Side-chain replacements in a minibinder against Sinobaca 8-oxo-dGTP diphosphatase

The starting design was a 64-residue minibinder that laid two helices against a site made mostly of loops on 8-oxo-dGTP diphosphatase from Sinobaca. All structures and binding effects described here were computed, and none was measured.

Target sequence: MQRITNCVIHNNGKILMLQKPSRLWWVAPGGKMEPEESIQDSAVRETKEETNILVKNPNIRGIYTMVIKDQGETISEWMLFSFEAFKWEGTAWEYSPEGLLEWIDKDSVSSLDMNPGDYHILQHTLFGKGVMYGTFYFTPENELISYELSGGELNESGNERG

Starting binder: MTEEERRRRAQLAIDLEKLSQAIARFEEEARTSSDPKVSRTMADWAEEAKEGYRAALAEYRRLS

The predicted pose of the binder on its target:
């Protein structure tokens, strides 16, 4: 099963976000975990590689299973380990190979284009407490079908399709 | 067409417009930048946006 890590990097009420060119969607910096890494080491390495920022002791905020469903069958599944960091060193690149980097006011994040599942994850990381656990279900076209969340202040579940 | 499908199709039309504009910007910067690293990065981003555009267009057509 593929393992993905990301990290929300804080700077005085702003967070560092990356706009991917393929859909112009905003994501927190992150990527695929390498063999023999811890999830925390993966988050540190990925953020340095994508942004030039060296995060210090990032904290886990959520542990998620992501599922692609096609006509009731699971066709893909991976895990996301989402971190945040308030201490870091360096200066973020303007032109990352992965996309445009910007510091976004955390109160403006709700207006950004992002994967619908990422919206729930980011809201918890920014405004919730503790570690959230969940499963997100998507169509092959990346439309959010449903999700189940627990463990954080935002204990909830819901359906996004009509 | 269901109400949900109509909303999705409308959102895809917006996405296609945004991607079209971004592709044009990336291609222009790729051609005009005096910095070869910026020029190459913009060309790469244009290619990624075109892939995204093709995927969004295919879904849009399936809902038509």
């Amino acid at each position: 099963m593929q393992r993905i890590t990301n990290c929300v990097i804080h700077n005085n009420g702003k967070i560092l976000m990356l706009q991917k060119p393929s859909r112009l969607w905003w994501v927190a910096p992150g990527g695929k975990m390498e063999p023999e890494e811890s999830i925390q080491d993966s988050a540190v390495r990925e953020t340095k590689e994508e942004t030039n920022i060296l995060v210090k002791n990032p904290n886990i905020r959520g542990i998620y299973t992501m599922v692609i469903k096609d006509q009731g069958e699971t066709i893909s599944e991976w895990m996301l380990f989402s971190f945040e960091a308030f201490k870091w060193e360096g200066t973020a690149w303007e032109y990352s190979p992965e996309g445009l980097l910007e510091w976004i006011d955390k109160d403006s994040v709700s207006s950004l284009d992002m994967n619908p599942g990422d919206y729930h994850i980011l809201q918890h990381t920014l405004f919730g407490k503790g570690v959230m656990y969940g499963t997100f279900y998507f169509t092959p076209e990346n439309e959010l079908i449903s999700y189940e969340l627990s463990g954080g202040e935002l204990n909830e579940s819901g359906n996004e399709r009509g | 067409m269901t109400e949900e499908e109509r909303r999705r199709r409308a959102q895809l039309a917006i996405d296609l417009e945004k991607l079209s504009q971004a592709i044009a910007r990336f291609e222009e910067e790729a051609r005009t930048s005096s910095d070869p690293k910026v020029s190459r990065t913009m060309a790469d981003w244009a290619e990624e946006a075109k892939e995204g555009y093709r995927a969004a267009l295919a879904e849009y057509r399936r809902l038509s």

On binder helix 1, L19 and A22 rested against target L24, with L19 also reaching target R23. Binder K18 formed a salt bridge with target D113, and binder R8 formed one with target E143 while lying near the positive R23. On helix 2, W45 sat among target P21, Y95, G99 and L100, flanked by M42 on target Y95 and E48 on target P21. Farther along, binder E59 and R62 met target E141. This design was the first reference, meaning the best design so far, from which each variant was made.

1. The A49P variant was predicted to be a weaker binder than the reference and was dropped. Both alanine and proline at this helix 2 position only grazed target P21 and S22, but the surroundings shifted: binder L19 lost target L24, while binder F26 and E48 picked up target P21 and S22, respectively. Proline lacks the backbone NH that a helix relies on, so it probably distorted helix 2.

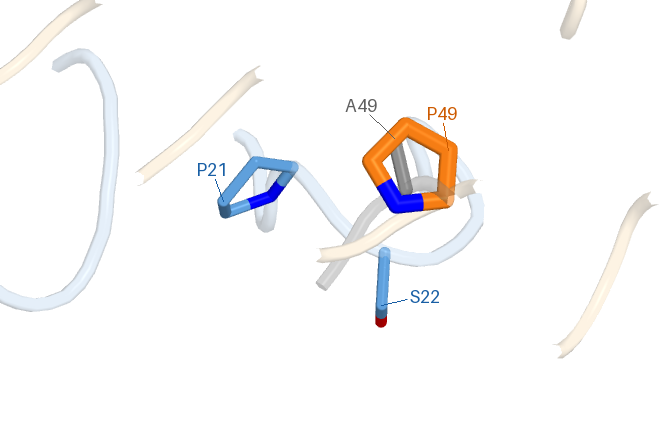
A49P is shown with target P21 and S22, with the old side chain gray, the new one orange and target residues blue. In every panel, a dashed line is a polar contact in that particular model; a bond that most other predictions lack is treated as absent in the text.

2. With E48D+R62K, the binder was expected to hold the target about as strongly, so the reference stayed. On helix 2, the shorter D48 kept contact with target P21 and added S22. K62 retained the positive charge but lost the arginine's salt bridge to target E141, at no evident cost to the pair of replacements.

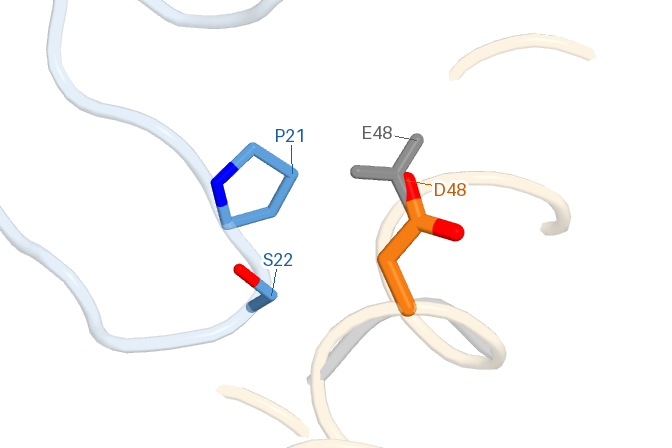
E48D is shown with target P21 and S22.

3. The binder carrying E48D alone matched the reference in predicted binding and was not kept. Aspartate again touched target S22 as well as P21. Since it brought no gain that could have masked a loss in the previous variant, the salt bridge from binder R62 probably contributed little.

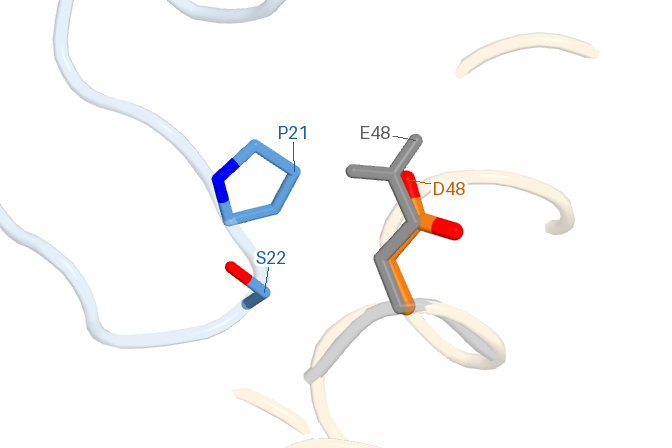
E48D appears beside target P21 and S22.

4. The computed consequence of G52D was greatly weakened binding, and the variant was discarded. G52 on helix 2 had just brushed target S22, whereas the aspartate variant could not be placed reliably on the target. Glycine may have allowed a close approach to the target loop that left no room for a charged side chain.

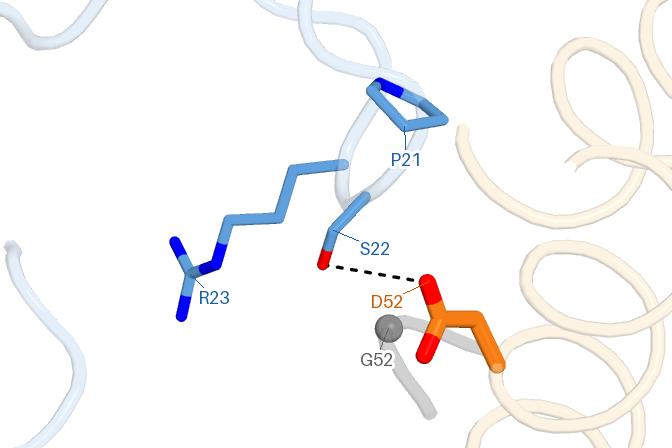
G52D is shown with target P21, S22 and R23.

5. Set against the reference, R8N was modelled as an equivalent binder and was not adopted. The short, neutral asparagine on helix 1 gave up the salt bridge to target E143 and hardly reached that residue. It also removed a positive charge from beside target R23, so the lost attraction and the relieved repulsion may have cancelled.

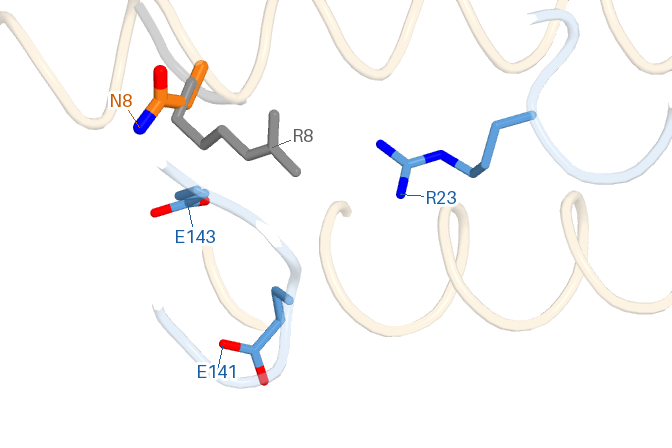
R8N is shown with target R23, E141 and E143.

6. Given L19Y, the binder was predicted to bind far less strongly, so leucine stayed. Tyrosine lay against the same target residues, R23 and L24, and binder E48 gained contact with target S22. These contacts did not explain the drop, though the larger, polar-tipped ring may have fitted poorly between helix 1 and the target.

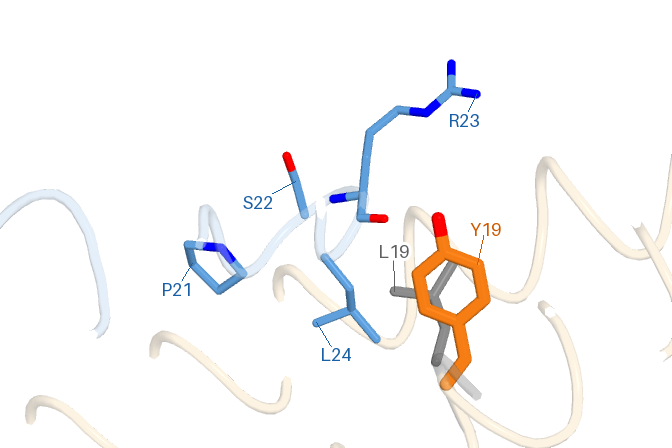
L19Y appears with target P21, S22, R23 and L24.

7. The design carrying E59D ran level with the reference in computed binding and was set aside. Late in helix 2, glutamate had leaned on target E141 and sat near target E143, both also acidic. Aspartate drew back to a faint contact with E141, perhaps trading a little packing for less repulsion.

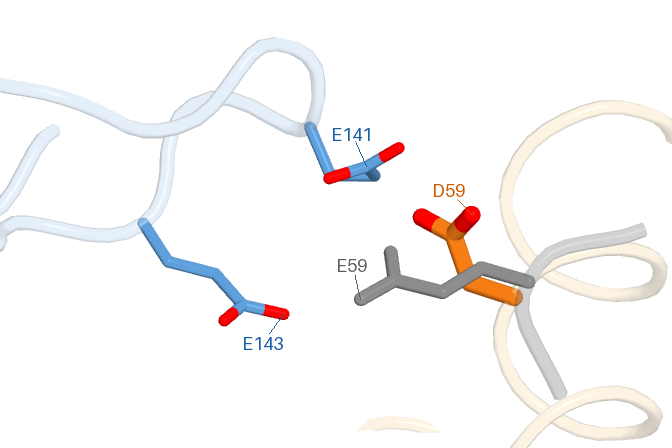
E59D is shown with target E141 and E143.

8. The predicted effect of W45Y was stronger binding, and this variant became the reference. Tyrosine kept the tryptophan's contacts from helix 2 to target P21, G99 and L100. It gave up target Y95 but formed hydrogen bonds to the backbone of target S96 and G99. The likely advantage was a ring that still covered the nonpolar patch while carrying a hydroxyl, which can both donate and accept hydrogen bonds.

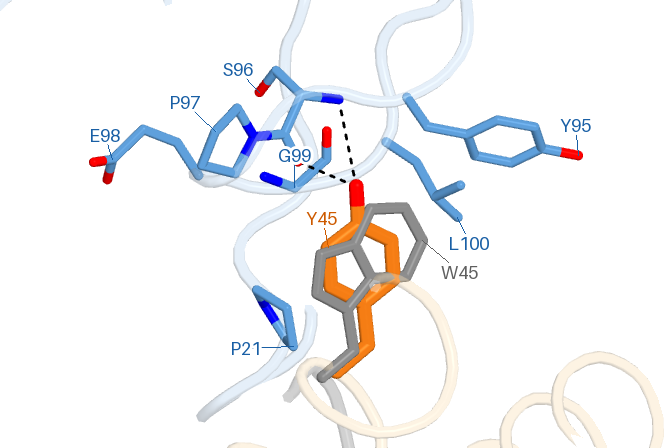
W45Y is shown with target P21, Y95, S96, P97, E98, G99 and L100.

9. Compared with the new reference, F26M was a far weaker binder in the prediction and was rejected. F26 on helix 1 had only skimmed target P21 and L100, yet with methionine no dependable bound arrangement emerged. Such light contacts did not account for the loss. The rigid ring may have braced the binder's helices in a way that a flexible chain could not.

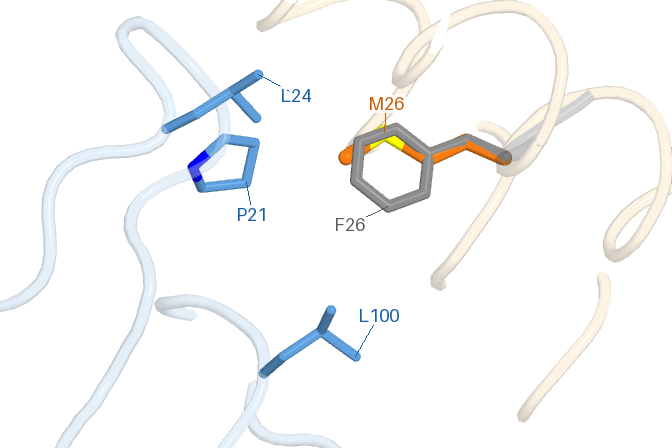
F26M, laid onto the earlier design's pose, is shown with target P21, L24 and L100.

10. With M42V+A49S, the binder was expected to bind more strongly, and both replacements joined W45Y in the reference. On helix 2, valine maintained the methionine's contact with target Y95. Serine turned the alanine's marginal contact into a hydrogen bond to the backbone of target P21, a job suited to a small hydroxyl side chain. That bond was a plausible source of the gain, but neither replacement was tested alone, so the credit belonged to the pair.

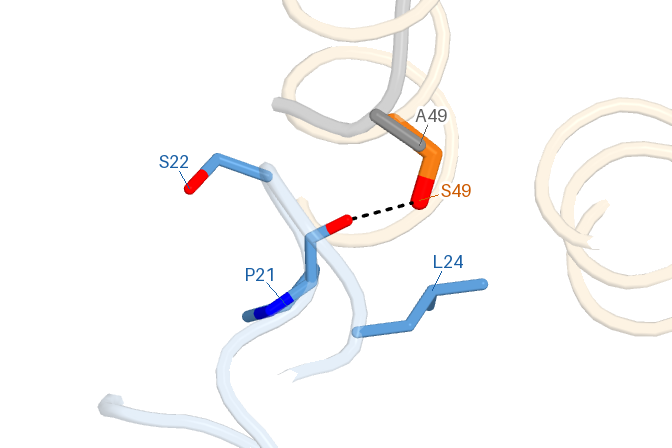
A49S is shown with target P21, S22 and L24.

11. The binder bearing A55E equalled the reference in modelled binding and was not carried forward. Alanine at this helix 2 position had no lasting contact with the target, while glutamate formed a salt bridge with target R23. Pairing charges means partly stripping them of water, which may have offset the attraction.

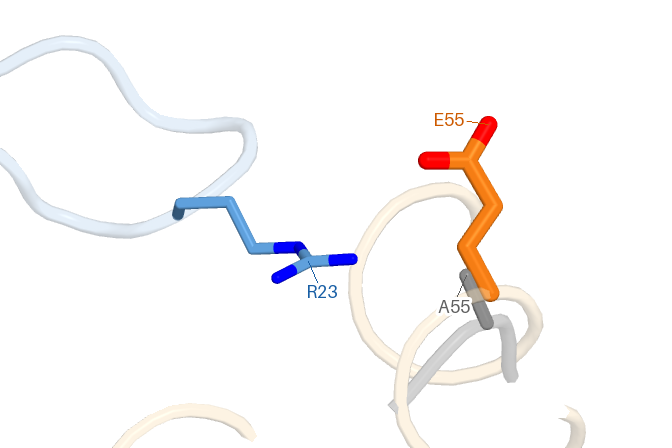
A55E appears beside target R23.

12. S34G left predicted binding essentially unchanged, and serine was retained. The position lay in the loop connecting the binder's helices, where neither residue engaged the target consistently. Any extra flexibility from glycine apparently mattered little.

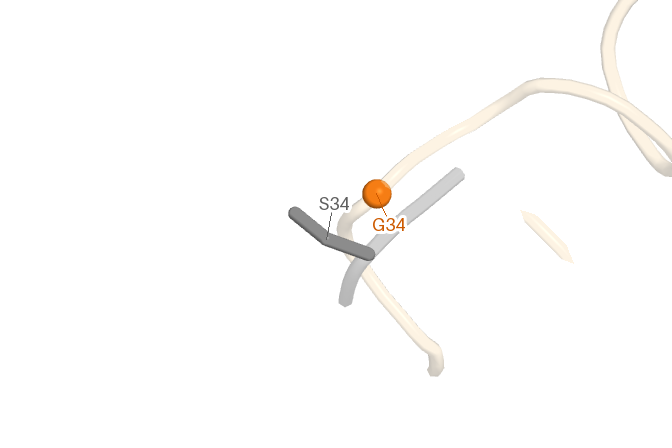
S34G is shown with no target residue close enough to draw.

13. The G52D variant, now made from the updated reference, was computed to be a far weaker binder and was dropped. Where glycine had only grazed target S22, aspartate pressed against it and hydrogen-bonded to both S22 and the backbone of target R23. Binder R8 lost its salt bridge to target E143, though R8N had tolerated such a loss. Crowding or burial of the carboxylate probably cost more than the new bonds returned.

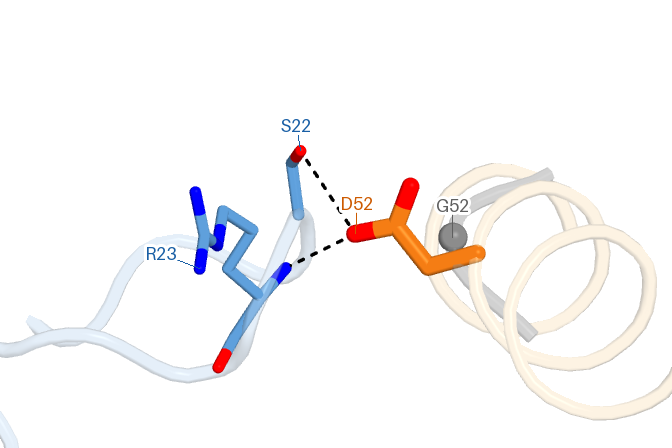
G52D is shown with target S22 and R23.

14. After E48A+A55E, the binder was predicted to bind about as strongly, leaving the reference in place. Alanine at position 48 still rested on target P21, as glutamate and aspartate had, which suggested that this contact needed no acidic group. Farther along helix 2, E55 found no steady partner this time, so its pairing with target R23 looked easy to lose.

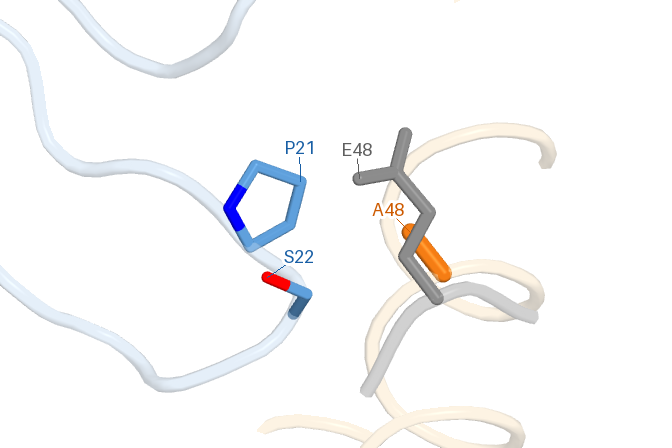
E48A is shown with target P21 and S22.

15. The design with F26Y was on a par with the reference in expected binding and was not kept. In this reference F26 lay against target L100, whereas tyrosine made only glancing contacts with target Q19, P21 and L24. Taken with F26M, this suggested that an aromatic ring here mattered more than any particular target contact.

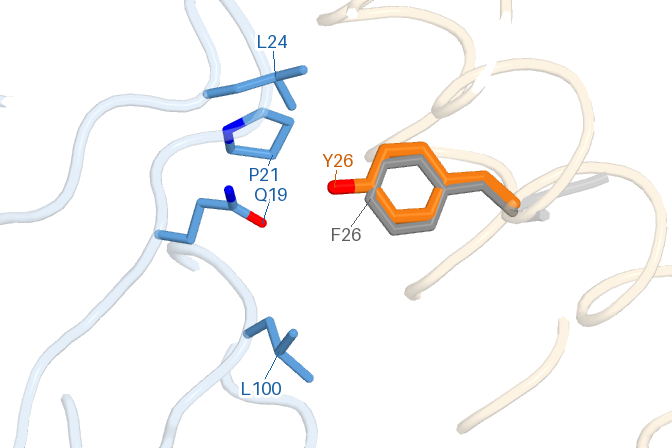
F26Y appears with target Q19, P21, L24 and L100.

16. The modelled result of E4K was preserved binding, and the reference stood. Near the start of helix 1, glutamate had no stable target contact, and lysine came just within reach of target E143. Binder R8 meanwhile lost its salt bridge to that residue, another sign that this pairing was dispensable.

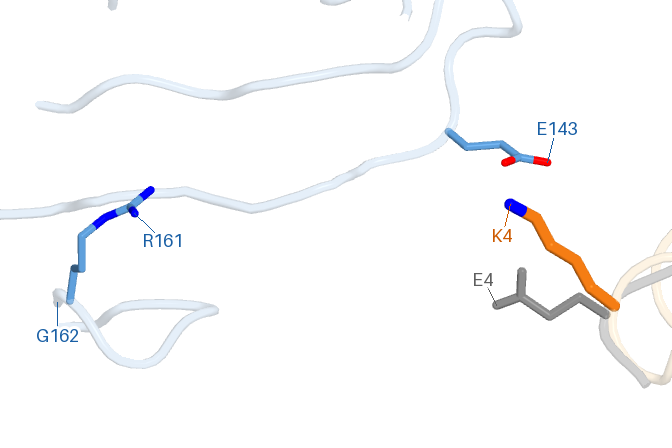
E4K is shown with target E143, R161 and G162.

17. Against the reference, L19K+F26V was predicted to be a far weaker binder and was discarded. Binder L19 and F26 had covered target L24 and L100, respectively, and the variant had no trustworthy placement on the target. Lysine brought a charge to a nonpolar contact on helix 1, and valine removed the aromatic ring. Both positions had already proved sensitive, so either replacement or both could have been responsible.

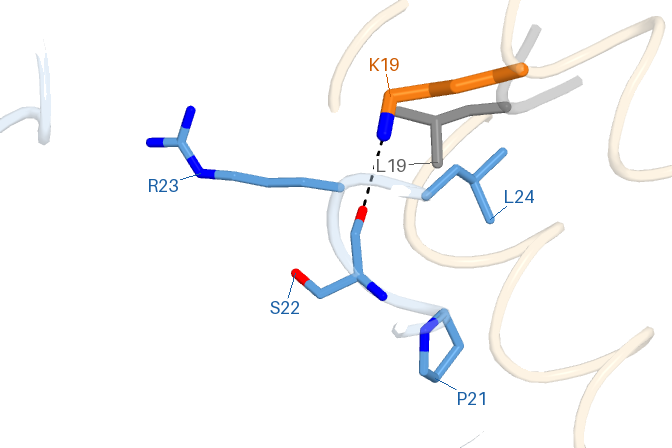
L19K is shown with target P21, S22, R23 and L24.

18. With A55E+R61E, the binder was computed to bind about as well, and neither replacement was adopted. E55 gained the salt bridge to target R23 that alanine could not make, again without evident benefit. Position 61, near the end of helix 2, had no persistent target contact with either charge.

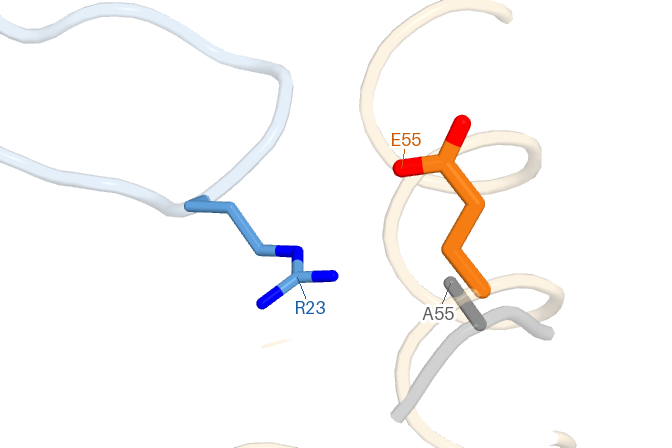
A55E is shown with target R23.

The best design overall was variant 10, which carried M42V+W45Y+A49S and was predicted, with a confidently modelled interface, to bind far better than the start.

Final binder: MTEEERRRRAQLAIDLEKLSQAIARFEEEARTSSDPKVSRTVADYAEESKEGYRAALAEYRRLS

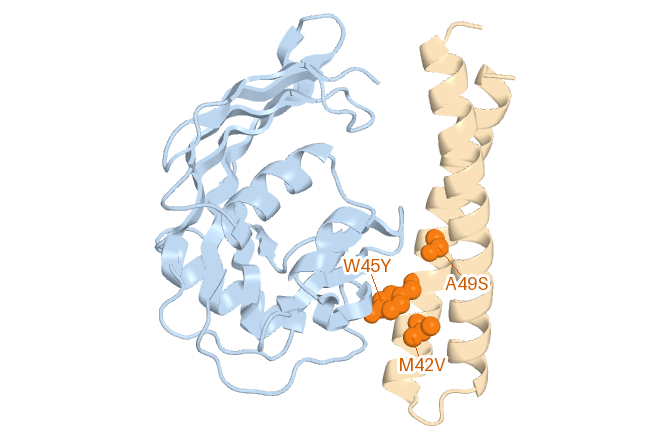
The whole final complex is shown with the target pale blue, the binder pale orange and the side chains that differ from the start as orange spheres.

The predictions favored a binder that covered target P21, L24, Y95 and L100 and made hydrogen bonds to the nearby backbone. On helix 2, that meant tyrosine at 45, bonding to target S96 and G99, and the combination of valine at 42 against target Y95 with serine at 49 bonding to target P21. On helix 1, it meant leucine at 19 against target L24 and an aromatic ring at 26. In the final model, binder A22 also met target L24, binder K18 paired with target D113, and binder E29, V38 and T41 contacted target Y95, but those positions were never varied.

Binder position 48 accepted shorter side chains, and making or breaking outlying salt bridges at 8, 55 and 62 did little to predicted binding. The predictions argued against proline at 49, tyrosine at 19, methionine at 26 and the L19K+F26V pair. They also strongly favored keeping glycine over aspartate at 52, where helix 2 passed target S22, even when the aspartate made new hydrogen bonds.